# Mutations in an antibody Fv directed at Klebsiella pneumoniae SecD

Target, preprotein translocase subunit SecD: MEVDMDTALGKLQEQNIDSLRSELRDKGIPYATVRKEDNYGLSIVFRDSAARDQAISYLSPRHRDLVISSQGDNSLKAVMTDERLKEAREYAGSAEH

Starting Fv, numbered sequentially along each chain: VH: EVQLQQSGAELVRPGALVKLSCKASGFTITYVLIHWVKQRPEQGLELIGWIRAKRGKIIYDPKFQDKASITADTSSNTAYLQLSSLTSEDTAVYYCAREQDNALFYWGQGTTLTVSS VL: DIKMTQSPSSMSASLGESVTITCKASRDIGKYLSWYQQKPWKSPKTLIYYANILNDGVPSRFSGSGSGQDYSLTISSLESDDTATYYCLQFYTYPYTFGSGTKLELK

A model of the two together, with the target as the first chain:
């Protein structure tokens, strides 16, 4: 039985989503919703672009395993770095052997 | 599947202490906020407080600050509500709920507490 | 504390009609308002969050609107399954507060 890579990375995606939700809530940065995106990424819709920019400035240094950038008018996109994805895949693969 | 499974109904005497549990499955309570909600038929829904287990932050509605104690055990993935010095005003259904996107998205089934002399 | 004034407290309506339930906040709550449906002996279900975003799996006949202090839930084309008590909740500032509820009964 091999480890299901999609399941393992999907759980990391869910944990990142939950973590960012709680951090924004704790800091008081107003956001509307967080959504799953491709490549185990996420997006966050904000009330306005000022809140979005505040969130990027706050979250980026706290999440060096994520690449966080502007998306559209009032959103940000966050994806794991290539290095972090490689580490996650290697960990899941080594459990198979 | 996200679920919150609460402990069973309680019948207790005035002045007693009770500890209600809320076990999570399908997610880890460490990364989310868990709220406790009181419901009495005539009084509707009242938020008691919430816990963020990762940093151990707990916030109470002032009305419940001397009544309730909220804790979490991340190793068992369970949140707890302890109620002390029970009176008939504490007779209610108690819910735990997971916060998501500025709302209470996932609710436990509720625990009925009856305080009877 | 933010007071949520929910109205009406109860109402009766016929199958297929549309109804509107309102919540008025004592202060601007920035669309941090959610709507819940509760049936007897059941826990609440989340219908709508952030004033107007429909929760997954909720029928599209439910809709939310509002901003600032004034919010509403509209249920179009009522079905028998819609018999329930409806609550709003503001999530803008602590302590978070519910409306007093609206009991909807079908004629």
């Amino acid at each position: 039985m091999e480890v299901d890579m999609d399941t393992a990375l999907g759980k990391l995606q869910e944990q990142n989503i939950d973590s960012l939700r709680s951090e924004l809530r704790d800091k008081g940065i107003p956001y509307a919703t967080v959504r799953k995106e491709d490549n185990y990424g996420l997006s966050i819709v904000f009330r306005d672009s000022a809140a979005r920019d505040q969130a990027i400035s706050y979250l980026s240094p706290r999440h060096r395993d994520l690449v966080i950038s502007s998306q559209g008018d009032n959103s940000l996109k966050a994806v794991m770095t290539d290095e972090r994805l490689k580490e996650a895949r290697e960990y899941a693969g080594s459990a198979e052997h | 599947e996200v679920q919150l499974q609460q402990s069973g109904a309680e019948l207790v005497r005035p002045g007693a202490l009770v500890k209600l549990s809320c076990k999570a499955s399908g997610f880890t309570i460490t990364y989310v906020l868990i709220h406790w909600v009181k419901q009495r038929p005539e009084q509707g829904l009242e938020l008691i407080g919430w816990i963020r287990a990762k940093r151990g932050k707990i916030i109470y509605d002032p009305k419940f600050q001397d009544k309730a104690s909220i804790t979490a055990d991340t190793s068992s993935n369970t949140a707890y509500l302890q109620l002390s010095s029970l009176t008939s005003e504490d007779t209610a259904v108690y819910y735990c709920a997971r916060e998501q996107d500025n709302a209470l998205f996932y609710w436990g089934q509720g625990t009925t507490l009856t305080v009877s002399s | 504390d933010i007071k949520m004034t929910q109205s009406p407290s109860s109402m009766s309506a016929s199958l297929g009609e549309s109804v509107t339930i309102t919540c008025k906040a004592s202060r601007d709550i920035g669309k941090y308002l959610s709507w819940y449906q509760q049936k007897p002996w059941k826990s609440p279900k989340t219908l709508i969050y952030y004033a107007n975003i429909l929760n997954d799996g909720v029928p599209s006949r439910f809709s939310g609107s509002g901003s600032g202090q004034d919010y509403s839930l509209t249920i179009s084309s009522l079905e028998s399954d819609d018999t329930a008590t409806y609550y709003c909740l503001q999530f803008y500032t602590y302590p978070y507060t519910f409306g007093s509820g609206t009991k909807l009964e079908l004629k």

All structures and binding outcomes below were predicted by a computer model, and none was measured.

## Round 1: heavy-chain Asn102Pro

Heavy-chain Asn102, in CDR-H3, hydrogen-bonded to the backbone of target Tyr31. With proline in its place, predicted affinity decreased sharply from that of the starting design, and the model could not place the antibody reliably. Proline lacks the side-chain amide and may also have distorted the loop.

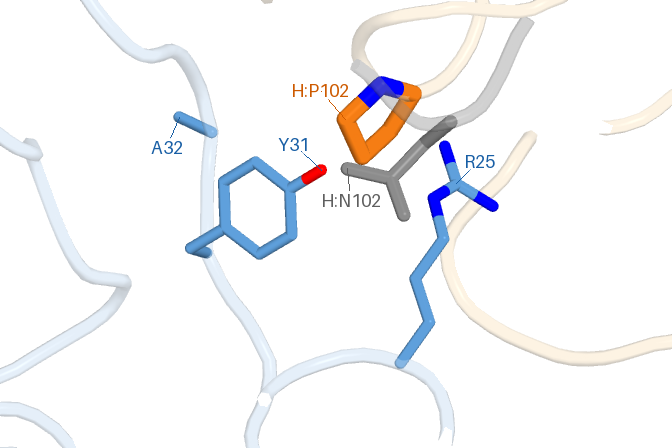
Heavy-chain Asn102Pro near target Arg25, Tyr31 and Ala32, with the old side chain gray, the new one orange and target residues blue. Throughout, dashed lines are the polar contacts of just the one model drawn; the text follows the consensus of the predictions, so the two can differ.

## Round 2: heavy-chain Asp101Asn

In CDR-H3, heavy-chain Asp101 formed a salt bridge with target Arg21 and a hydrogen bond with target Thr33, resting against both. The asparagine variant was far less likely to bind, by the model, and had no dependable pose. Asparagine is similar in size but neutral, which pointed to the lost charge.

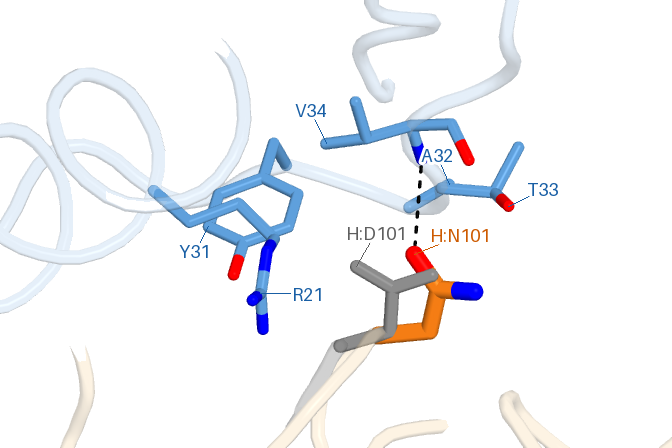
Heavy-chain Asp101Asn near target Arg21, Thr33 and Val34.

## Round 3: light-chain Tyr50Arg + Tyr96Arg

Light-chain Tyr50 (CDR-L2) lay against target Ala32, while light-chain Tyr96 (CDR-L3) touched and hydrogen-bonded to target Arg25. Predicted affinity fell steeply, and no convincing complex emerged. Repulsion from target Arg25 was plausible, although this round could not separate the mutations.

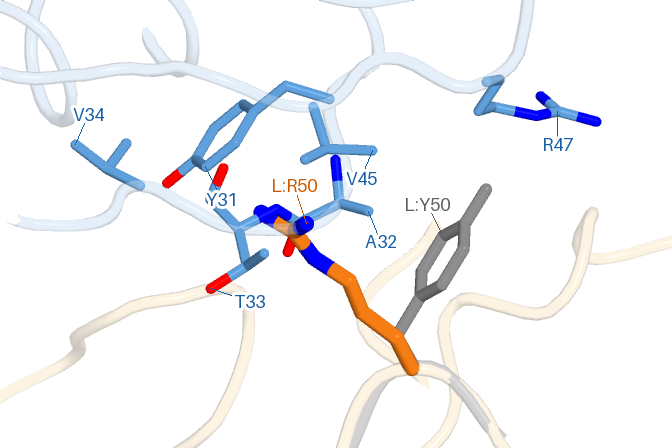
Light-chain Tyr50Arg, superimposed on the earlier pose, near target Ala32, Thr33 and Arg47.

## Round 4: heavy-chain Val32Asp

Heavy-chain Val32, in CDR-H1, rested against target Asp18. Aspartate greatly decreased predicted affinity and left the pose uncertain, probably because it brought two negative charges together.

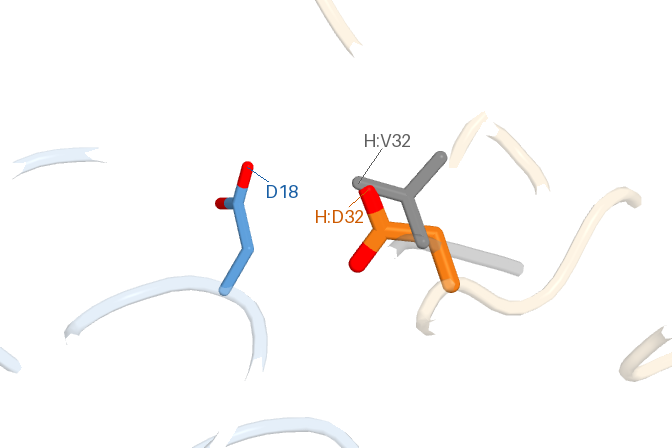
Heavy-chain Val32Asp beside target Asp18.

## Round 5: light-chain Ile53Tyr

Light-chain Ile53, in CDR-L2, contacted target Thr33. Predicted affinity increased with tyrosine, and this variant replaced the starting design as the running best. The ring reached both target Ala32 and Thr33, and heavy-chain Tyr31 gained contact with target Ser19. Broader coverage of the target strand likely helped.

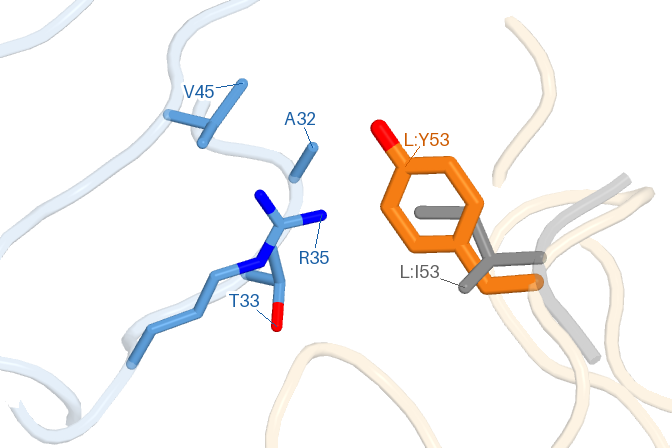
Light-chain Ile53Tyr near target Ala32, Thr33, Arg35 and Val45.

## Round 6: heavy-chain Lys57Glu

Heavy-chain Lys57, in CDR-H2, formed a salt bridge with target Asp26. By the model, the glutamate variant was less likely to bind than the running best. The new carboxylate sat close to target Asp26, suggesting that repulsion had replaced attraction. CDR-H1 also lost contacts with target Asp18, Ser19 and Ser22, while gaining contact with Arg25.

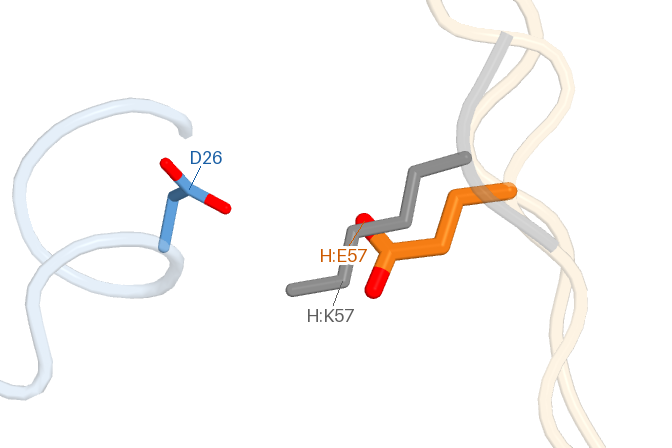
Heavy-chain Lys57Glu beside target Asp26.

## Round 7: light-chain Tyr32Leu + Tyr53His

Light-chain Tyr32 (CDR-L1) lay against target Pro30 and Arg47 and hydrogen-bonded to the target Tyr31 backbone; light-chain Tyr53 covered target Ala32 and Thr33. A large decrease in predicted affinity followed. Leucine retained only the Pro30 contact, and histidine merely grazed Ala32. Reduced packing and the missing hydrogen bond probably contributed, in unknown proportions.

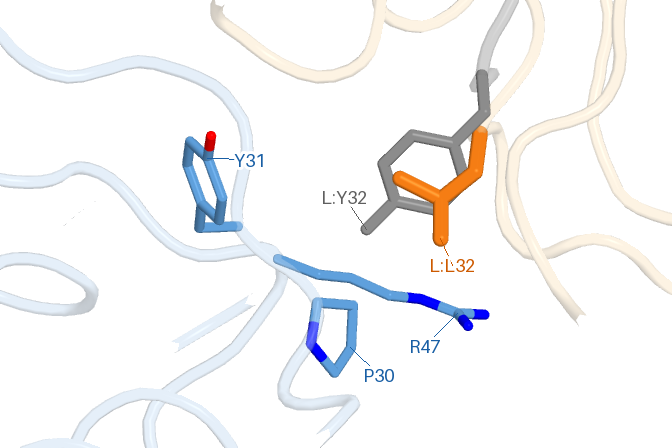
Light-chain Tyr32Leu near target Pro30, Tyr31 and Arg47.

## Round 8: heavy-chain Arg98Tyr + light-chain Tyr53Gly

Heavy-chain Arg98 (CDR-H3) paired with target Asp18 while lying near the like-charged target Arg21, and light-chain Tyr53 covered target Ala32 and Thr33. The model rated the double mutant much less likely to bind and found no reliable pose. Removing the salt bridge, the ring's packing or both could have been responsible.

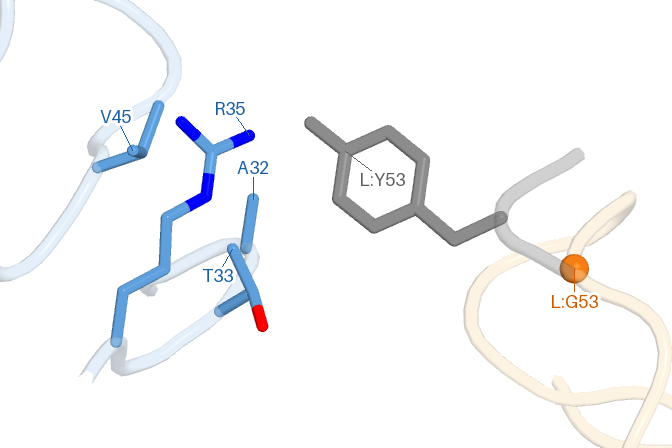
Light-chain Tyr53Gly near target Ala32 and Thr33.

## Round 9: heavy-chain Asp101Glu

In the running best, heavy-chain Asp101 engaged target Arg21 and Thr33 and hydrogen-bonded to the target Val34 backbone. Predicted affinity decreased markedly with glutamate. All these contacts persisted, so they did not explain the result. Among other shifts, light-chain Tyr96 lost its hold on target Arg25, hinting that the longer side chain disturbed the fit elsewhere.

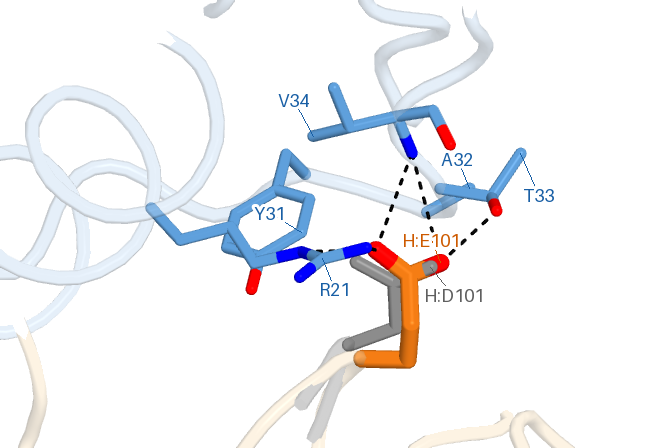
Heavy-chain Asp101Glu near target Arg21, Thr33 and Val34.

## Round 10: light-chain Gly30Arg

Light-chain Gly30, in CDR-L1, made only glancing contact with target Arg47. Arginine here decreased predicted affinity. It lay against target Arg47, where repulsion between the positive charges probably outweighed the added contact.

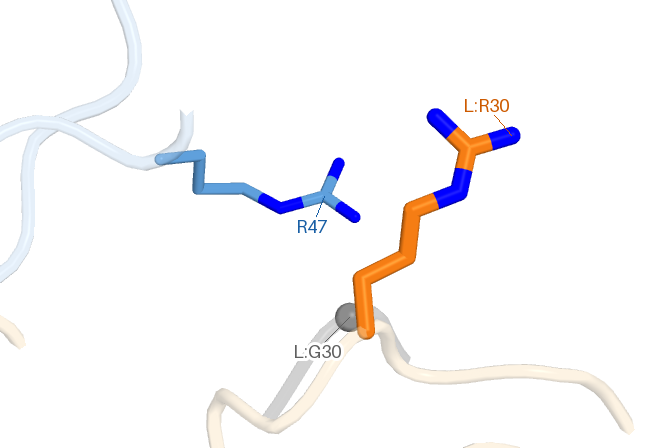
Light-chain Gly30Arg beside target Arg47.

## Round 11: light-chain Tyr92Glu

Light-chain Tyr92, in CDR-L3, had no consistent contact with the target. The glutamate variant was more likely to bind, by the model, and became the running best. It formed a salt bridge with target Arg47, which apparently outweighed the loss of contact between heavy-chain Tyr31 and target Ser19.

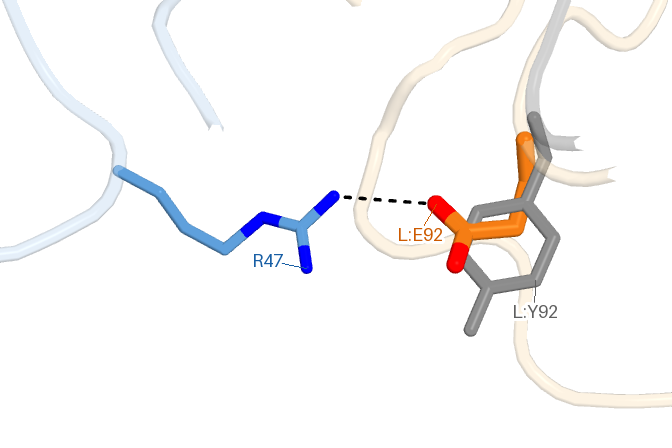
Light-chain Tyr92Glu beside target Arg47.

## Round 12: light-chain Tyr96Arg

Light-chain Tyr96, which leaned on and hydrogen-bonded to target Arg25, was now mutated alone. Predicted affinity dropped far below that of the running best. The new arginine sat near target Arg25, and heavy-chain Glu99 lost its packing there. Hydrogen bonds also shifted elsewhere, but repulsion was the likely cause, consistent with round 3.

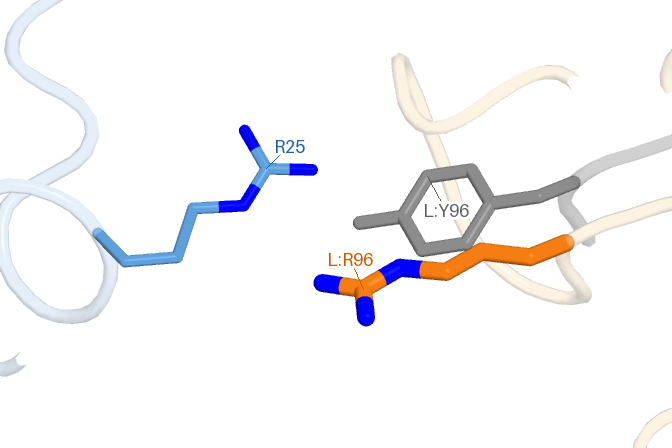
Light-chain Tyr96Arg beside target Arg25.

## Round 13: heavy-chain Tyr31Leu + Arg98Lys

Heavy-chain Tyr31 (CDR-H1) contacted target Gln15 and Asp18, and heavy-chain Arg98 formed a salt bridge with that aspartate. Together the mutations increased predicted affinity, and both were carried forward.

Leucine kept the Gln15 contact, and its backbone hydrogen-bonded to target Ser22. Lysine preserved the salt bridge and remained near target Arg21. The heavy-chain Asp101 backbone gained a hydrogen bond to target Tyr31, while heavy-chain Arg52 lost some contact with target Ser22 and Asp26. The smaller side chains may have fitted the helix better, but neither could be credited separately.

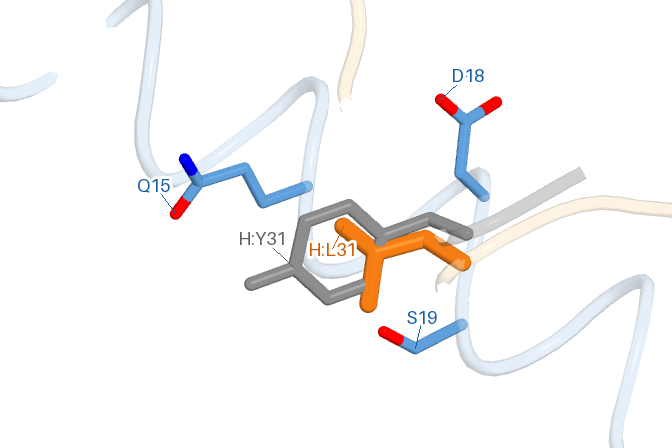
Heavy-chain Tyr31Leu near target Gln15, Asp18 and Ser19.

## Round 14: heavy-chain Leu31Asp + Glu99Gln

Heavy-chain Leu31 contacted target Gln15 and Ser22, and heavy-chain Glu99 (CDR-H3) formed a salt bridge with target Arg25. By the model, this pair made binding far less likely. The antibody adopted a different pose, with the aspartate lacking a stable partner and the glutamine hydrogen-bonding to target Thr7. The lost salt bridge, or a new acid near target Asp18, may have displaced it.

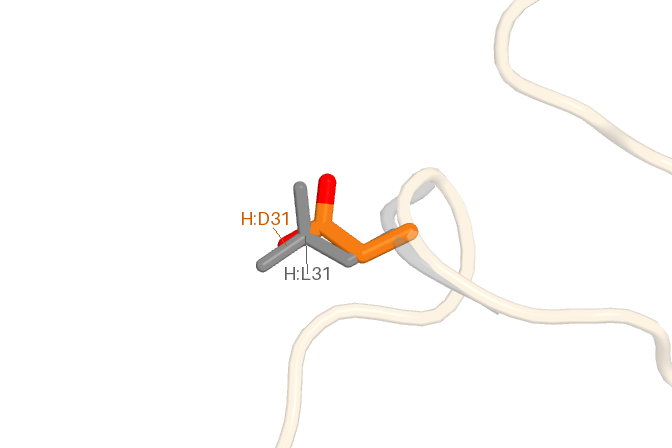
Heavy-chain Leu31Asp, with the old binder superimposed on the new pose and no target residue close enough to draw.

## Round 15: heavy-chain Asp101Val

Heavy-chain Asp101 paired with target Arg21 and hydrogen-bonded to target Tyr31, Thr33 and Val34. Valine brought a steep decrease in predicted affinity, and the pose was unresolved. Its nonpolar side chain can form neither salt bridges nor hydrogen bonds, which presumably suited this polar site poorly.

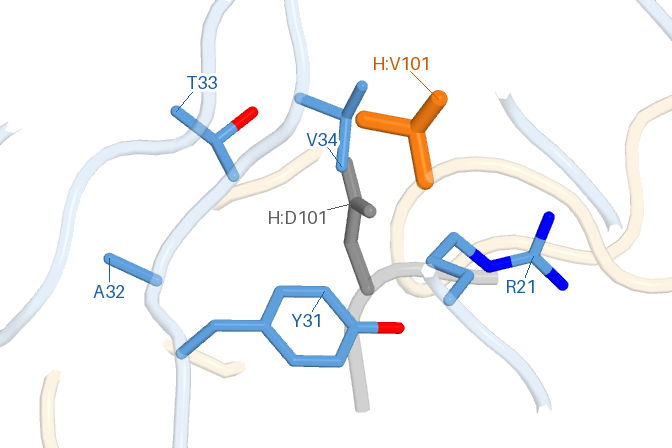
Heavy-chain Asp101Val near target Arg21, Tyr31, Thr33 and Val34.

## Round 16: heavy-chain Gln100Thr + light-chain Phe91Tyr

Heavy-chain Gln100 (CDR-H3) rested on target Arg21, and light-chain Phe91 (CDR-L3) only brushed target Arg25. Predicted affinity decreased greatly, leaving no trustworthy contacts to explain why. The shorter threonine may have lost packing, or the added tyrosine hydroxyl may have crowded the interface.

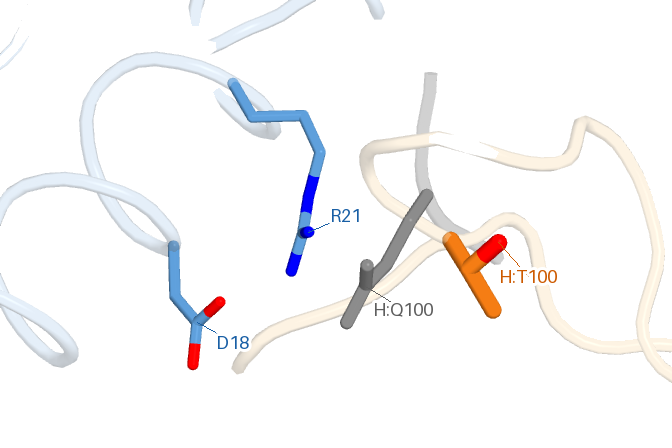
Heavy-chain Gln100Thr near target Asp18 and Arg21.

## Round 17: heavy-chain Leu31His

Heavy-chain Leu31 touched target Gln15 and hydrogen-bonded through its backbone to target Ser22. The model judged the histidine variant less likely to bind. Histidine contacted target Asp18 instead, and gains by heavy-chain Arg52 and Gln100 apparently did not compensate for the lost interactions.

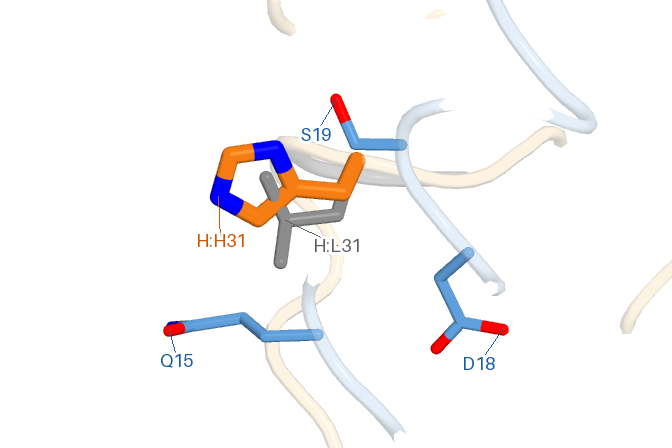
Heavy-chain Leu31His near target Gln15, Asp18 and Ser19.

## Round 18: heavy-chain Asp101Tyr + light-chain Tyr53Asp

Heavy-chain Asp101 linked target Arg21 to the strand around target Thr33, which light-chain Tyr53 also covered. Predicted affinity fell sharply, and the model settled on no clear pose. A bulky ring in the aspartate's site and reduced strand packing were both plausible causes.

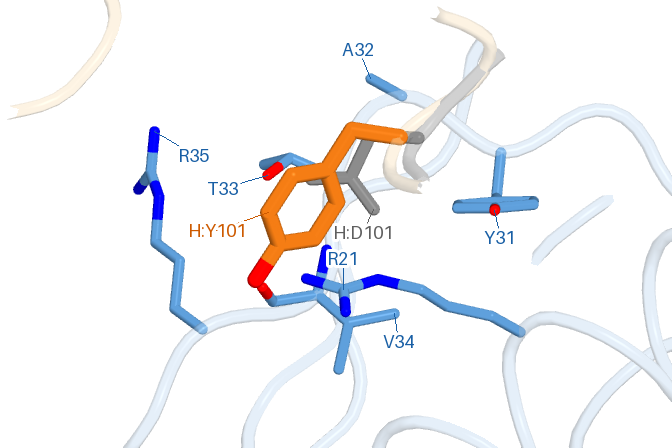
Heavy-chain Asp101Tyr, superimposed on the earlier pose, near target Arg21, Thr33 and Val34.

## The final design and what the predictions favored

The best design came from round 13 and carried heavy-chain Tyr31Leu + Arg98Lys and light-chain Ile53Tyr + Tyr92Glu. Its predicted affinity was far higher than the starting design's, and its interface was modelled with confidence.

Final Fv: VH: EVQLQQSGAELVRPGALVKLSCKASGFTITLVLIHWVKQRPEQGLELIGWIRAKRGKIIYDPKFQDKASITADTSSNTAYLQLSSLTSEDTAVYYCAKEQDNALFYWGQGTTLTVSS VL: DIKMTQSPSSMSASLGESVTITCKASRDIGKYLSWYQQKPWKSPKTLIYYANYLNDGVPSRFSGSGSGQDYSLTISSLESDDTATYYCLQFETYPYTFGSGTKLELK

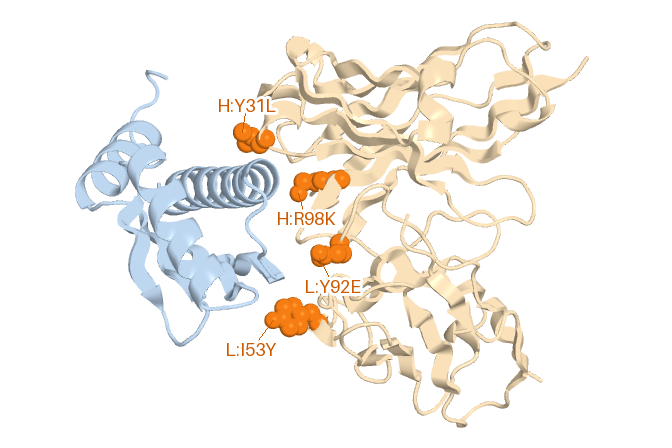
The final complex, with the target pale blue, the binder pale orange and side chains that differ from the start as orange spheres.

The predictions favored complementary charges along the target helix: heavy-chain Lys98 opposite target Asp18, heavy-chain Asp101 opposite target Arg21, heavy-chain Glu99 opposite target Arg25, and basic CDR-H2 residues around target Asp26 (heavy-chain Arg52 and Arg55 in the final model). Heavy-chain position 101 appeared to need both the charge and the short reach of aspartate. Outside the helix, an acid at light-chain position 92 suited target Arg47.

Tyrosines were favored at light-chain positions 32 and 53, covering the target from Pro30 to Thr33 alongside light-chain Tyr49 and Tyr50, and at position 96, against target Arg25. On the heavy chain, the model preferred Asn102 for its hydrogen bond to the target backbone, Val32 against the helix, and Leu31 in combination with Lys98.

The predictions argued against adding like charges near target Asp18, Arg25, Asp26 or Arg47, placing proline at heavy-chain position 102, and replacing heavy-chain Asp101, even conservatively.